Mutating an antibody Fv against a dynein light chain

The target is a dynein light chain from Ascaridoidea, possibly one domain of it: MEQKLRVSLTVSKMTSDMEQDAIACAKIAAVKYQSKSDIAAYVREQFDKRYMPRWHCIVADDFGYSVVPDPMNYICFELGSYGVLLFKSG

The starting design is an antibody Fv: VH: QVQLVESGGGVVQPGRSLRLSCAASGFTFSLYAIHWVRQAPGKGLEWVAVMIAGGSRADYVDSVKGRFTISRDNSKNTLYLQMNRLRAEDTAVYYCARLVPYDDDDDDDDGDDSGDVWGQGTTVTVSS VL: DIQMTQSPSSLSASVGDRVTITCRASQGDLEYLGWYQQKPGKAPKRLIYAADNLASGVPSRFSGSGSGTEFTLTISSVQPEDFVTYYCLQLESPPNTFGGGTKVEIK

In silico complex, binder last:
């Protein structure tokens, strides 16, 4: 099983299914890609394809943020050492 | 291999109902937003509705709101369009389509190309 | 809601001509604009995605350009199989919308 990346939710304003998808996409991307930029791009692209544009994703070790997402289209969580912010706005 | 197949079209009288089906194969259906697009005889393409992955949200063109309901059954890899109170102007070929904003060129996870997929269409004729 | 105005509605060209088709969005700053080709009796086929990206398997004579609200499909040298109908589609925001279409006819 793992080599498990530990997940810790900071904020979740989305459906349970979307939340599970965001975490799963980030886990898959973290296995497939080395760079944080590639991880963020994968997660964003999956959400654009699954839930319609326009999604934005930040992956970093530590960061501050201020965003005004569309209602129910917003999640921030930790995956291992990564912080992941994913939201829809536009 | 990657395929969408529509069915359920036919000739119906105004005011009646019809349910279209769209069967998916060759890709992981549950991971995609799927659309209905229609084309009236001799006319252009009209987007009708979308169902997002997971099935929790749908959007419709204004002319069908309150009359049409899009739904999906991921266990059967099937998208549906329930069309109620049909009108003559609903006469069209109805296409089921997987429309993606990007080609990601990664087809090894779901066994397909990553681009758009269109069905062949099913014809709905509403005549009095 | 975003409306797409496509022009011209039809045009005539000879094999080898350069053809340009335009779409204008009523509002927004669009990124996810696609161009589609449709042969009679067939489902549409995507040519361009995200304004300027050539879809896999599409001949290089097709190209897309534009940003914001103004978008262009160009066929650099029209071939016999290109005398069909073209549509733009915005995938930015539901309700998604097609342009009215452009029929390219042989002169």
């Amino acid at each position: 099983m793992e080599q498990k990346l530990r997940v810790s939710l900071t904020v979740s304003k989305m459906t349970s299914d979307m939340e599970q998808d965001a975490i799963a996409c980030a886990k898959i991307a973290a296995v497939k890609y080395q760079s944080k930029s590639d991880i963020a791009a994968y997660v964003r692209e999956q959400f654009d394809k699954r839930y319609m544009p326009r999604w934005h994703c930040i992956v970093a070790d530590d960061f501050g943020y201020s965003v005004v997402p569309d209602p129910m289209n917003y999640i921030c969580f930790e995956l291992g050492s990564y912080g992941v912010l994913l939201f829809k706005s536009g | 291999q990657v395929q969408l197949v529509e069915s359920g079209g036919g000739v119906v009288q105004p005011g009646r109902s019809l349910r279209l089906s769209c069967a998916a194969s060759g890709f992981t259906f549950s991971l995609y937003a799927i659309h209905w697009v229609r084309q009236a005889p001799g006319k252009g393409l009209e987007w009708v509705a979308v169902m997002i992955a997971g099935g929790s949200r749908a959007d419709y063109v204004d002319s069908v709101k309150g009359r049409f309901t899009i739904s999906r059954d991921n266990s059967k890899n099937t998208l549906y369009l329930q069309m109620n109170r049909l009108r003559a102007e609903d006469t069209a070929v109805y296409y089921c389509a997987r429309l993606v904003p990007y080609d990601d060129d990664d087809d090894d996870d779901d066994g397909d190309d990553s681009g758009d997929v269109w069905g062949q269409g099913t014809t709905v004729t509403v005549s009095s | 809601d975003i409306q797409m105005t496509q022009s011209p509605s039809s045009l005539s060209a000879s094999v080898g001509d350069r053809v340009t088709i335009t779409c204008r969005a009523s509002q927004g700053d669009l990124e996810y604009l696609g161009w589609y080709q449709q042969k009679p009796g067939k489902a549409p086929k995507r040519l361009i995605y995200a304004a300027d990206n050539l879809a896999s398997g599409v001949p290089s004579r097709f190209s897309g350009s534009g940003s914001g609200t103004e978008f262009t499909l160009t066929i650099s040298s029209v071939q016999p199989e290109d005398f069909v109908t073209y549509y733009c589609l915005q995938l930015e925001s539901p309700p998604n919308t097609f342009g009215g279409g452009t029929k390219v006819e042989i002169k």

All structures and binding effects here come from computation, not measurement. H: and L: mark the heavy and light chains, each numbered sequentially; unprefixed residues are the target's.

The Fv sits on the helix running from Arg44 to Tyr51 and the following loop and strand, through Arg54. H:Ala33 and H:Ala53 form backbone hydrogen bonds with Lys49 and Arg50. The acidic CDR-H3 reaches Lys32 and Lys49, while the light chain meets Arg44, Asp48, Pro53 and Arg54. This design is the first lead.

1. Problem: H:His35 packs on Met52; in CDR-H3, H:Tyr102 packs on Glu45 and H:Asp106 pairs with Lys32. Is H:His35Val + H:Tyr102Lys + H:Asp106Tyr harmful or helpful? Solution: Harmful, the prediction says. H:Tyr106 gains broad contact from Tyr33 to Glu45, but H:Val35 loses Met52. H:Lys102 pairs with Glu45 yet sits near Arg44, whose positive charge may repel it.

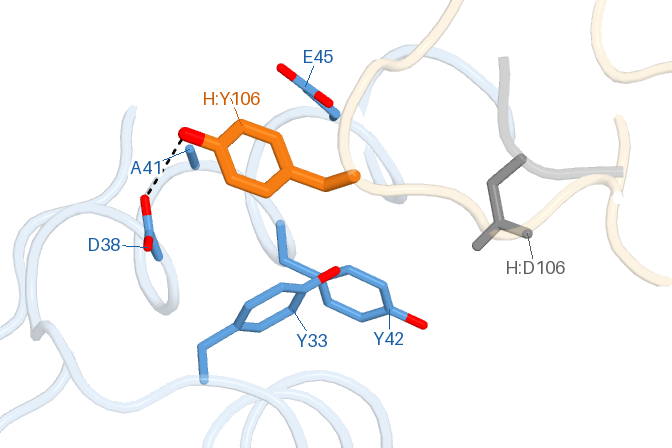
H:Asp106Tyr by Tyr33, Asp38 and Tyr42, with old side chains gray, new ones orange and target residues blue. Here and below, any dashes link polar atoms that lie close in one sampled model; the discussion ignores those that don't recur across predictions.

2. Problem: In CDR-H2, H:Ile52 packs on Tyr51 and H:Gly54 grazes Asp17. Does H:Ile52Ala + H:Gly54Tyr push affinity up or down? Solution: Neither, as modelled, so the lead stays. H:Ala52 keeps only faint contact, while H:Tyr54 covers Asp17 and Tyr51, perhaps compensating.

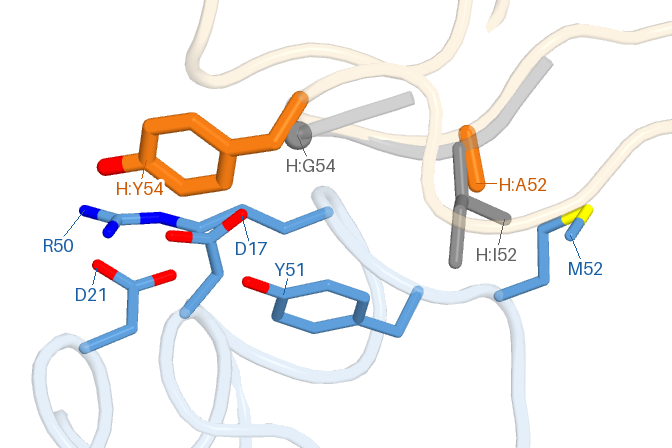
H:Ile52Ala + H:Gly54Tyr by Asp17 and Tyr51.

3. Problem: H:Pro101 rests on Asp48 and Pro53, and H:Tyr102 on Glu45. Would H:Pro101Lys + H:Tyr102Glu be preferred over the current lead? Solution: No, the lead is predicted to bind far better. The variant finds no reliable placement. Proline's rigid ring may hold the loop in shape.

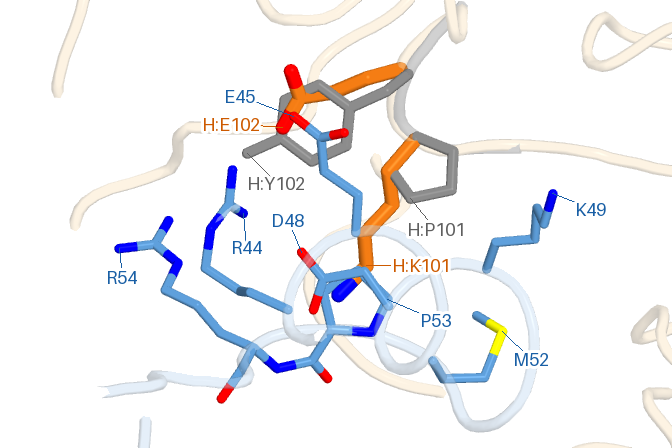
H:Pro101Lys + H:Tyr102Glu by Glu45, Asp48 and Pro53.

4. Problem: H:Tyr32 packs on Lys49, and H:Ala33 and H:Ala53 bond to the target's backbone. How would you describe the impact of H:Tyr32Met + H:Ala33Ser + H:Ala53Ser? Solution: Strongly negative, by prediction, with no dependable binding geometry. Losing the ring or adding hydroxyls beside close backbone contacts could be responsible.

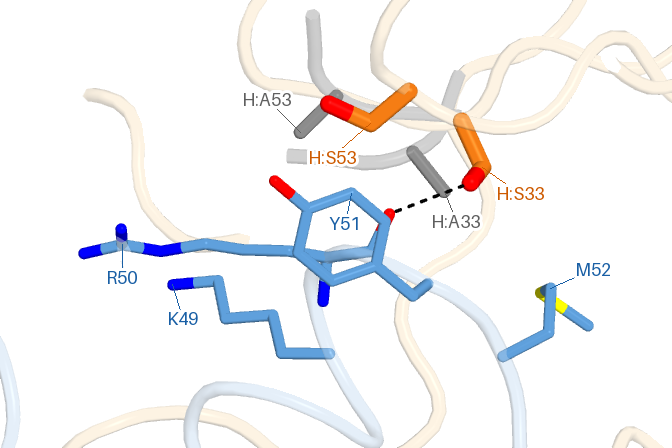
H:Ala53Ser + H:Ala33Ser by Lys49 and Arg50.

5. Problem: H:Tyr32 and H:Pro101 cover Lys49, Asp48 and Pro53. Is H:Tyr32Ile + H:Pro101Asp harmful or helpful? Solution: Very harmful, computation suggests, and the placement is uncertain. Both rings are gone, and the aspartate might repel Asp48.

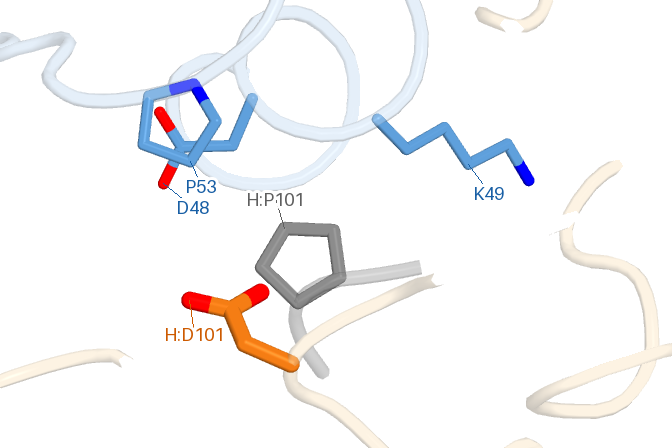
H:Pro101Asp by Asp48, Lys49 and Pro53.

6. Problem: L:Tyr32 hydrogen-bonds to Arg44 and Asp48 and, like H:Pro101, packs on Pro53. In your opinion, does H:Pro101Asn + L:Tyr32His raise or lower affinity? Solution: Predicted affinity drops sharply, with no trustworthy pose. The shorter histidine may be unable to make tyrosine's bonds, though proline is also lost.

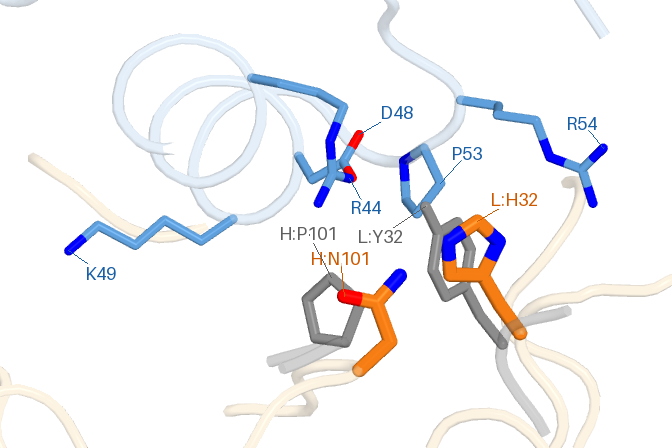
L:Tyr32His + H:Pro101Asn by Arg44, Asp48 and Pro53.

7. Problem: H:Asp110 and H:Gly115, in CDR-H3, make no lasting target contact. Would H:Asp110Pro + H:Gly115Met be preferred over the current lead? Solution: No, modelled binding is far worse, and the pose is unreliable. Contacts do not explain this; adding proline and removing glycine may restrict the loop's shape.

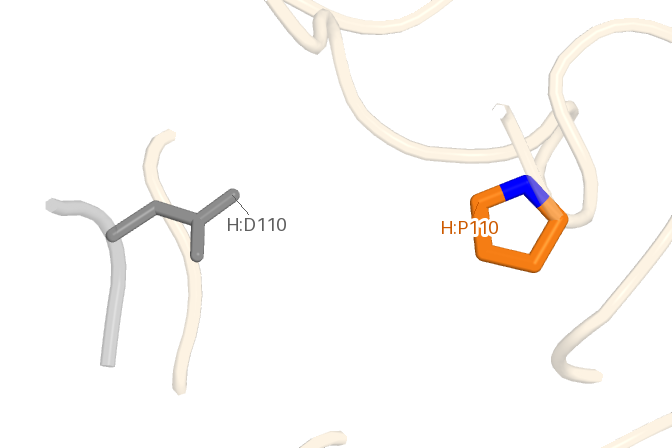
H:Asp110Pro, with no target residue close enough to draw.

8. Problem: H:Arg57, in CDR-H2, lies near the like-charged Lys88, and L:Leu30 brushes Arg54. What is the impact of H:Arg57Ile + L:Leu30Tyr? Solution: Negative, as computed. H:Ile57 loses touch with the target, and L:Tyr30 still only brushes Arg54. Removing an apparent repulsion is not enough, and the contacts leave the decline unexplained.

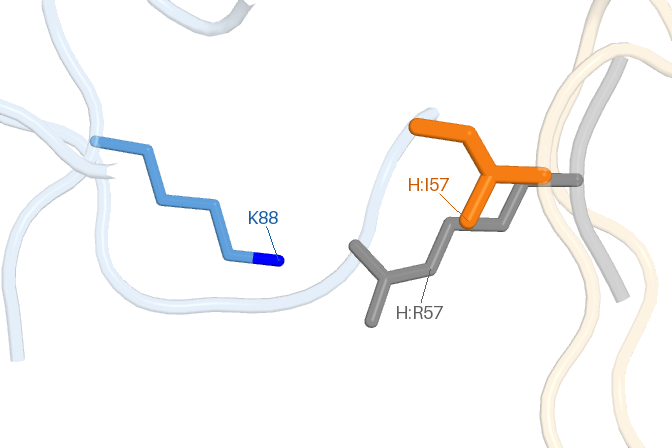
H:Arg57Ile by Lys88.

9. Problem: H:Leu31, in CDR-H1, packs on Arg50, and H:Gly54 grazes Asp17. Is H:Leu31Gln + H:Gly54Thr harmful or helpful? Solution: Helpful, by prediction; this becomes the current lead. H:Gln31 keeps Arg50, and H:Thr54 packs on Tyr51. H:Tyr32 gains a hydrogen bond to Lys49, and H:Val50 reaches Met52. A snugger fit around the helix end may explain the gain.

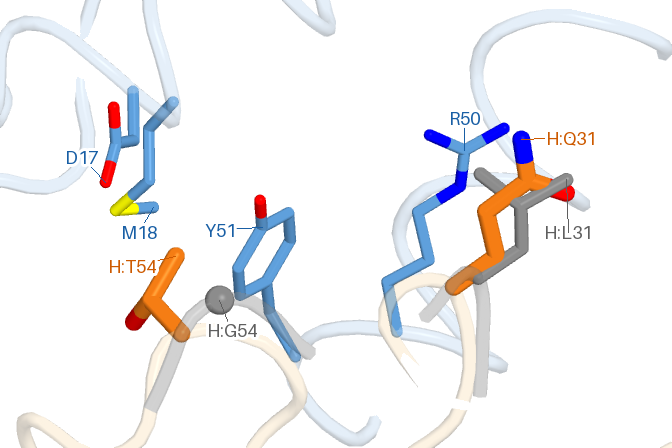
H:Leu31Gln + H:Gly54Thr by Asp17, Arg50 and Tyr51.

10. Problem: H:Arg57 skims Asn73, H:Val100 skims Lys49, and L:Glu92, in CDR-L3, forms a salt bridge with Arg54. Does H:Arg57Glu + H:Val100Leu + L:Glu92Ile push affinity up or down? Solution: Down, as modelled. H:Glu57 loses contact, and H:Leu100 adds none. L:Ile92 packs on Arg54 but cannot balance its charge, a plausible cost.

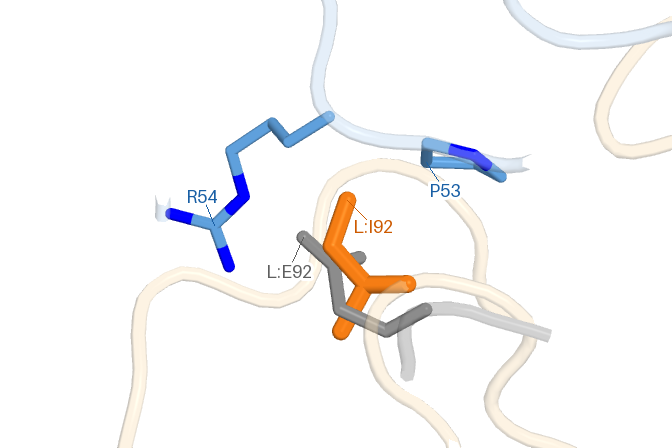
L:Glu92Ile by Pro53 and Arg54.

11. Problem: H:Gln31 packs on Arg50, and H:Ile52 on Tyr51. Would H:Gln31Leu + H:Ile52Asp be preferred over the current lead? Solution: No; neither is predicted to bind better, so the lead stays. H:Asp52 packs on Tyr51 and Met52, and H:Arg57 bonds to Met72 and Asn73. These gains may offset looser contact at H:Leu31, the lost H:Tyr32 hydrogen bond and the lost H:His35 packing.

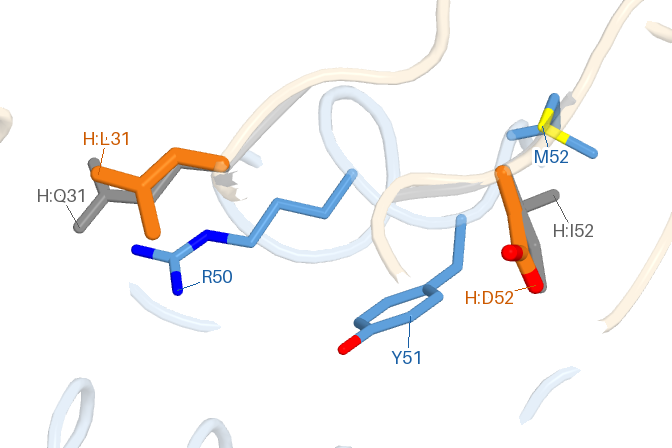
H:Ile52Asp + H:Gln31Leu by Arg50, Tyr51 and Met52.

12. Problem: The same two residues still rest on Arg50 and Tyr51. How would you describe the impact of H:Gln31Lys + H:Ile52Asn? Solution: Negative, the calculation suggests. H:Asn52 packs like the aspartate, and the same H:Tyr32 and H:His35 contacts go. This time H:Arg57 gains nothing, and H:Lys31 puts a probably unwelcome positive charge beside Arg50.

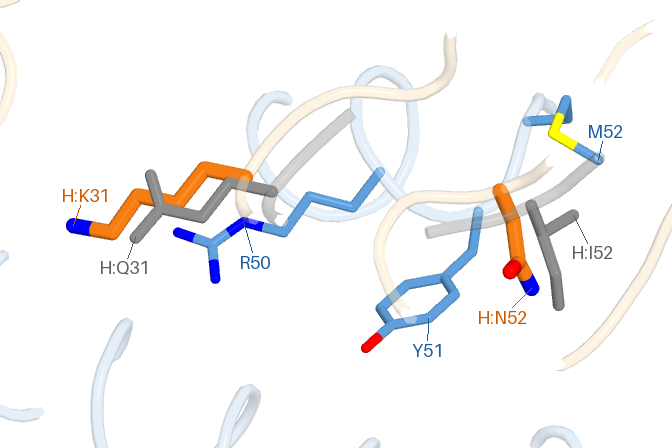
H:Ile52Asn + H:Gln31Lys by Arg50, Tyr51 and Met52.

13. Problem: H:Ile52 packs on Tyr51, while L:Glu31 now only grazes Arg54 and L:Asn96 grazes Met52. Is H:Ile52Gln + L:Glu31Tyr + L:Asn96Val harmful or helpful? Solution: Helpful, as computed, and all three carry forward. H:Gln52 keeps the packing, and its amide bonds to Tyr51's backbone. H:Arg57 packs on Met18 and bonds to Asn73 and Met72's backbone. The light-chain contacts stay faint, so CDR-H2 may supply the gain, though no mutation is isolated.

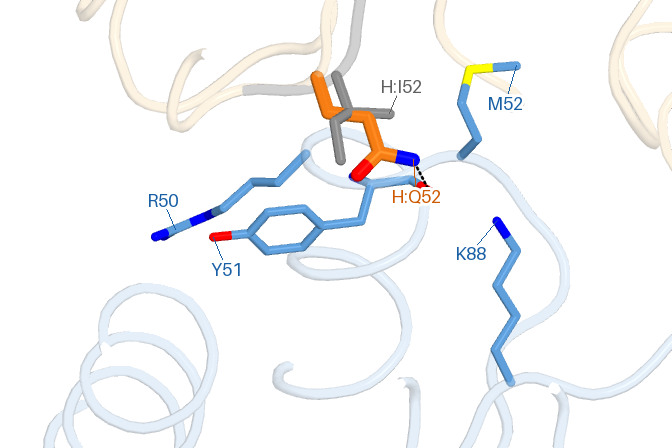
H:Ile52Gln by Arg50, Tyr51 and Met52.

14. Problem: H:Tyr102 packs on Glu45 and Asp48 and bonds to Glu45's backbone; L:Glu92 pairs with Arg54. Does H:Tyr102Asp + L:Glu92Asp push affinity up or down? Solution: Up, by prediction, making this the current lead. H:Asp102 forms a salt bridge with Arg44, which may outweigh its closeness to Glu45. L:Asp92 keeps its bridge, and H:Pro101 adds packing on Lys49.

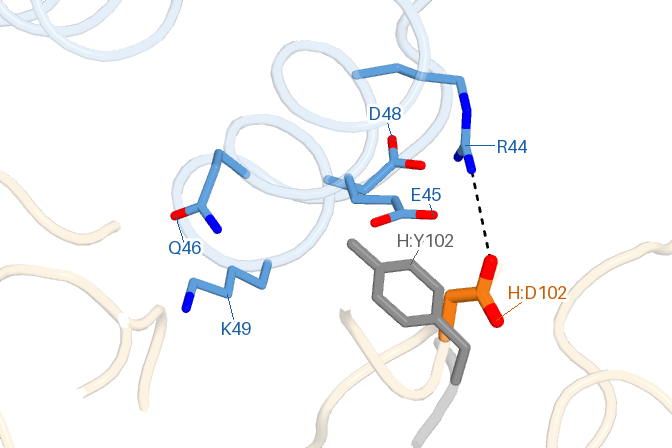
H:Tyr102Asp by Arg44 and Glu45.

15. Problem: H:Tyr32 packs on and bonds to Lys49, H:Val50 touches Met52, and H:Asp105 has no steady partner. Would H:Tyr32Leu + H:Val50Ile + H:Asp105Tyr be preferred over the current lead? Solution: No, the lead's expected binding is far better. H:Tyr105 gains Ala41 and Glu45, and H:Ile50 keeps Met52, but H:Thr54 leaves Tyr51. H:Leu32 packs without a hydrogen bond and may fit Lys49 less well than a flat ring.

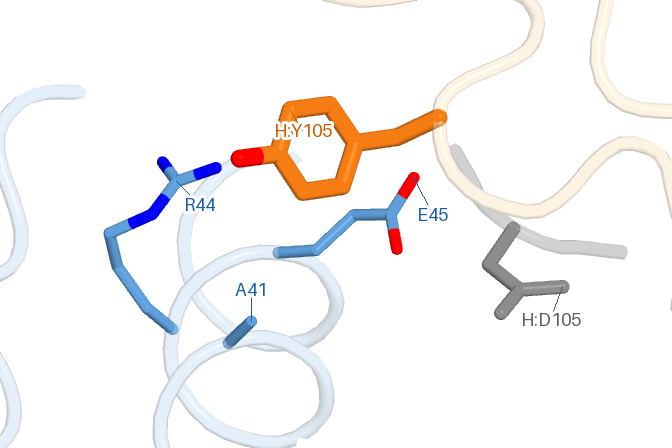
H:Asp105Tyr by Ala41, Arg44 and Glu45.

16. Problem: H:Arg57 engages Met18, Met72 and Asn73, and H:Asp104 pairs with Lys49. What is the impact of H:Arg57Tyr + H:Asp104Arg? Solution: Negative, as modelled. H:Tyr57 loses all three partners, and H:Arg104 trades Lys49 for Glu45. The new salt bridge apparently cannot repay those losses.

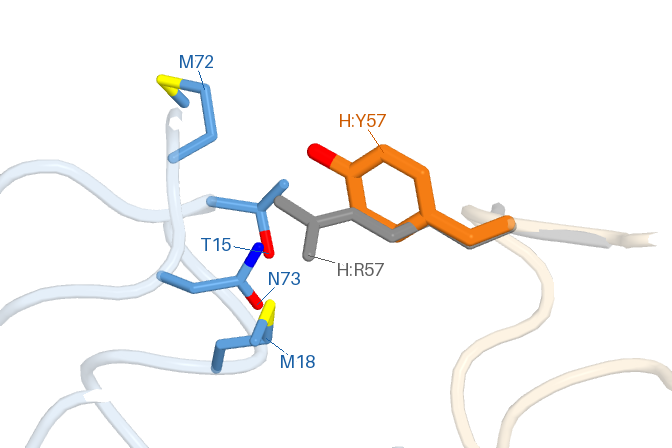
H:Arg57Tyr by Met18, Met72 and Asn73.

17. Problem: H:Tyr32 holds Lys49; L:Tyr32 holds Arg44, Asp48 and Pro53; L:Leu91 grazes Met52 and Pro53. Is H:Tyr32Arg + L:Tyr32Asn + L:Leu91Lys harmful or helpful? Solution: Severely harmful, by prediction. H:Arg32 sets like charge against Lys49, the short L:Asn32 loses its contacts, and L:Lys91 merely skims Pro53. Repulsion and lost contacts probably combine.

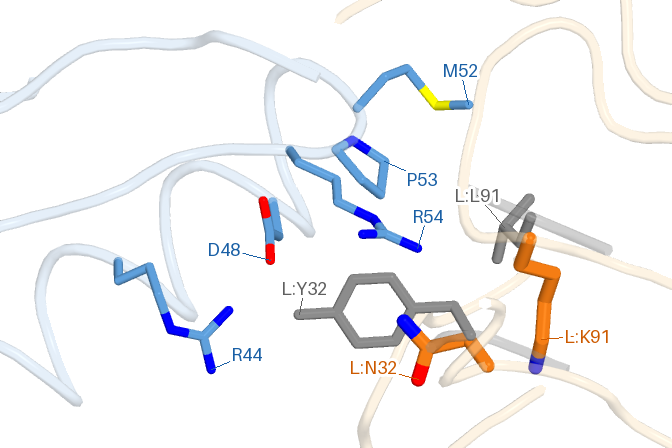
L:Tyr32Asn + L:Leu91Lys by Arg44, Asp48 and Pro53.

18. Problem: H:Tyr32 lies against Lys49, while H:Asp109 has no steady contact. Does H:Tyr32Gln + H:Asp109Asn push affinity up or down? Solution: Down, as computed. H:Gln32 hardly reaches Lys49, H:Asn109 remains unengaged, and H:Arg57 loses its three partners. The ring may help seat the whole heavy chain.

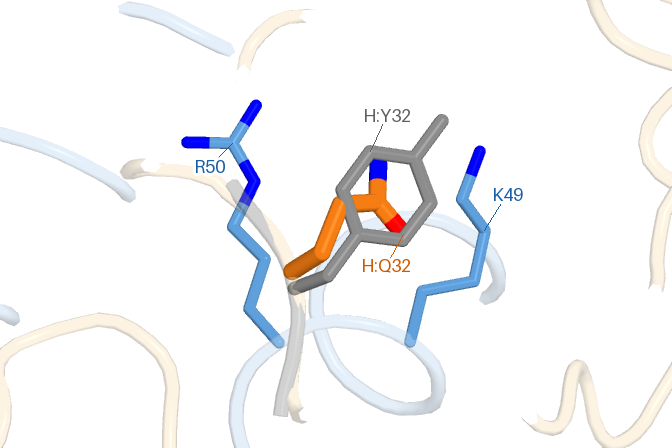
H:Tyr32Gln by Lys49 and Arg50.

Design 14 is the best overall, with a confidently modelled interface and far better predicted binding than the start. It carries H:Leu31Gln + H:Ile52Gln + H:Gly54Thr + H:Tyr102Asp + L:Glu31Tyr + L:Glu92Asp + L:Asn96Val.

Its sequence is: VH: QVQLVESGGGVVQPGRSLRLSCAASGFTFSQYAIHWVRQAPGKGLEWVAVMQATGSRADYVDSVKGRFTISRDNSKNTLYLQMNRLRAEDTAVYYCARLVPDDDDDDDDDGDDSGDVWGQGTTVTVSS VL: DIQMTQSPSSLSASVGDRVTITCRASQGDLYYLGWYQQKPGKAPKRLIYAADNLASGVPSRFSGSGSGTEFTLTISSVQPEDFVTYYCLQLDSPPVTFGGGTKVEIK

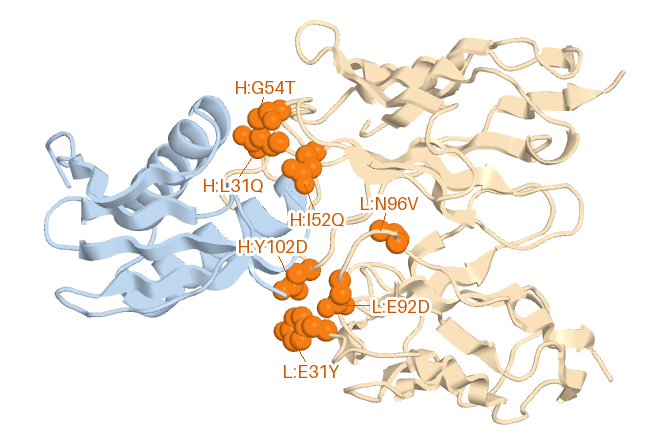
The final complex, target pale blue and binder pale orange, with changed side chains as orange spheres.

The predictions favor a binder centered on Arg44 through Arg54, though grouped mutations make each preference an inference. They favor keeping the rings: H:Tyr32 on Lys49, and H:Pro101 and L:Tyr32 on Asp48 and Pro53. Aspartates at H:102, H:104 and L:92 suit the positive Arg44, Lys49 and Arg54. Small H:Ala33 and H:Ala53 allow backbone bonding, while H:His35 and H:Val50 cover Met52. Neutral polar H:Gln31, H:Gln52 and H:Thr54 fit around Arg50 and Tyr51, and the long H:Arg57 reaches Met72 and Asn73.

The predictions argue against positive charges beside Arg44, Lys49 or Arg50, and against trading these core contacts for extra packing at the edge. They also suggest caution with CDR-H3 residues that never touch the target but may shape the loop.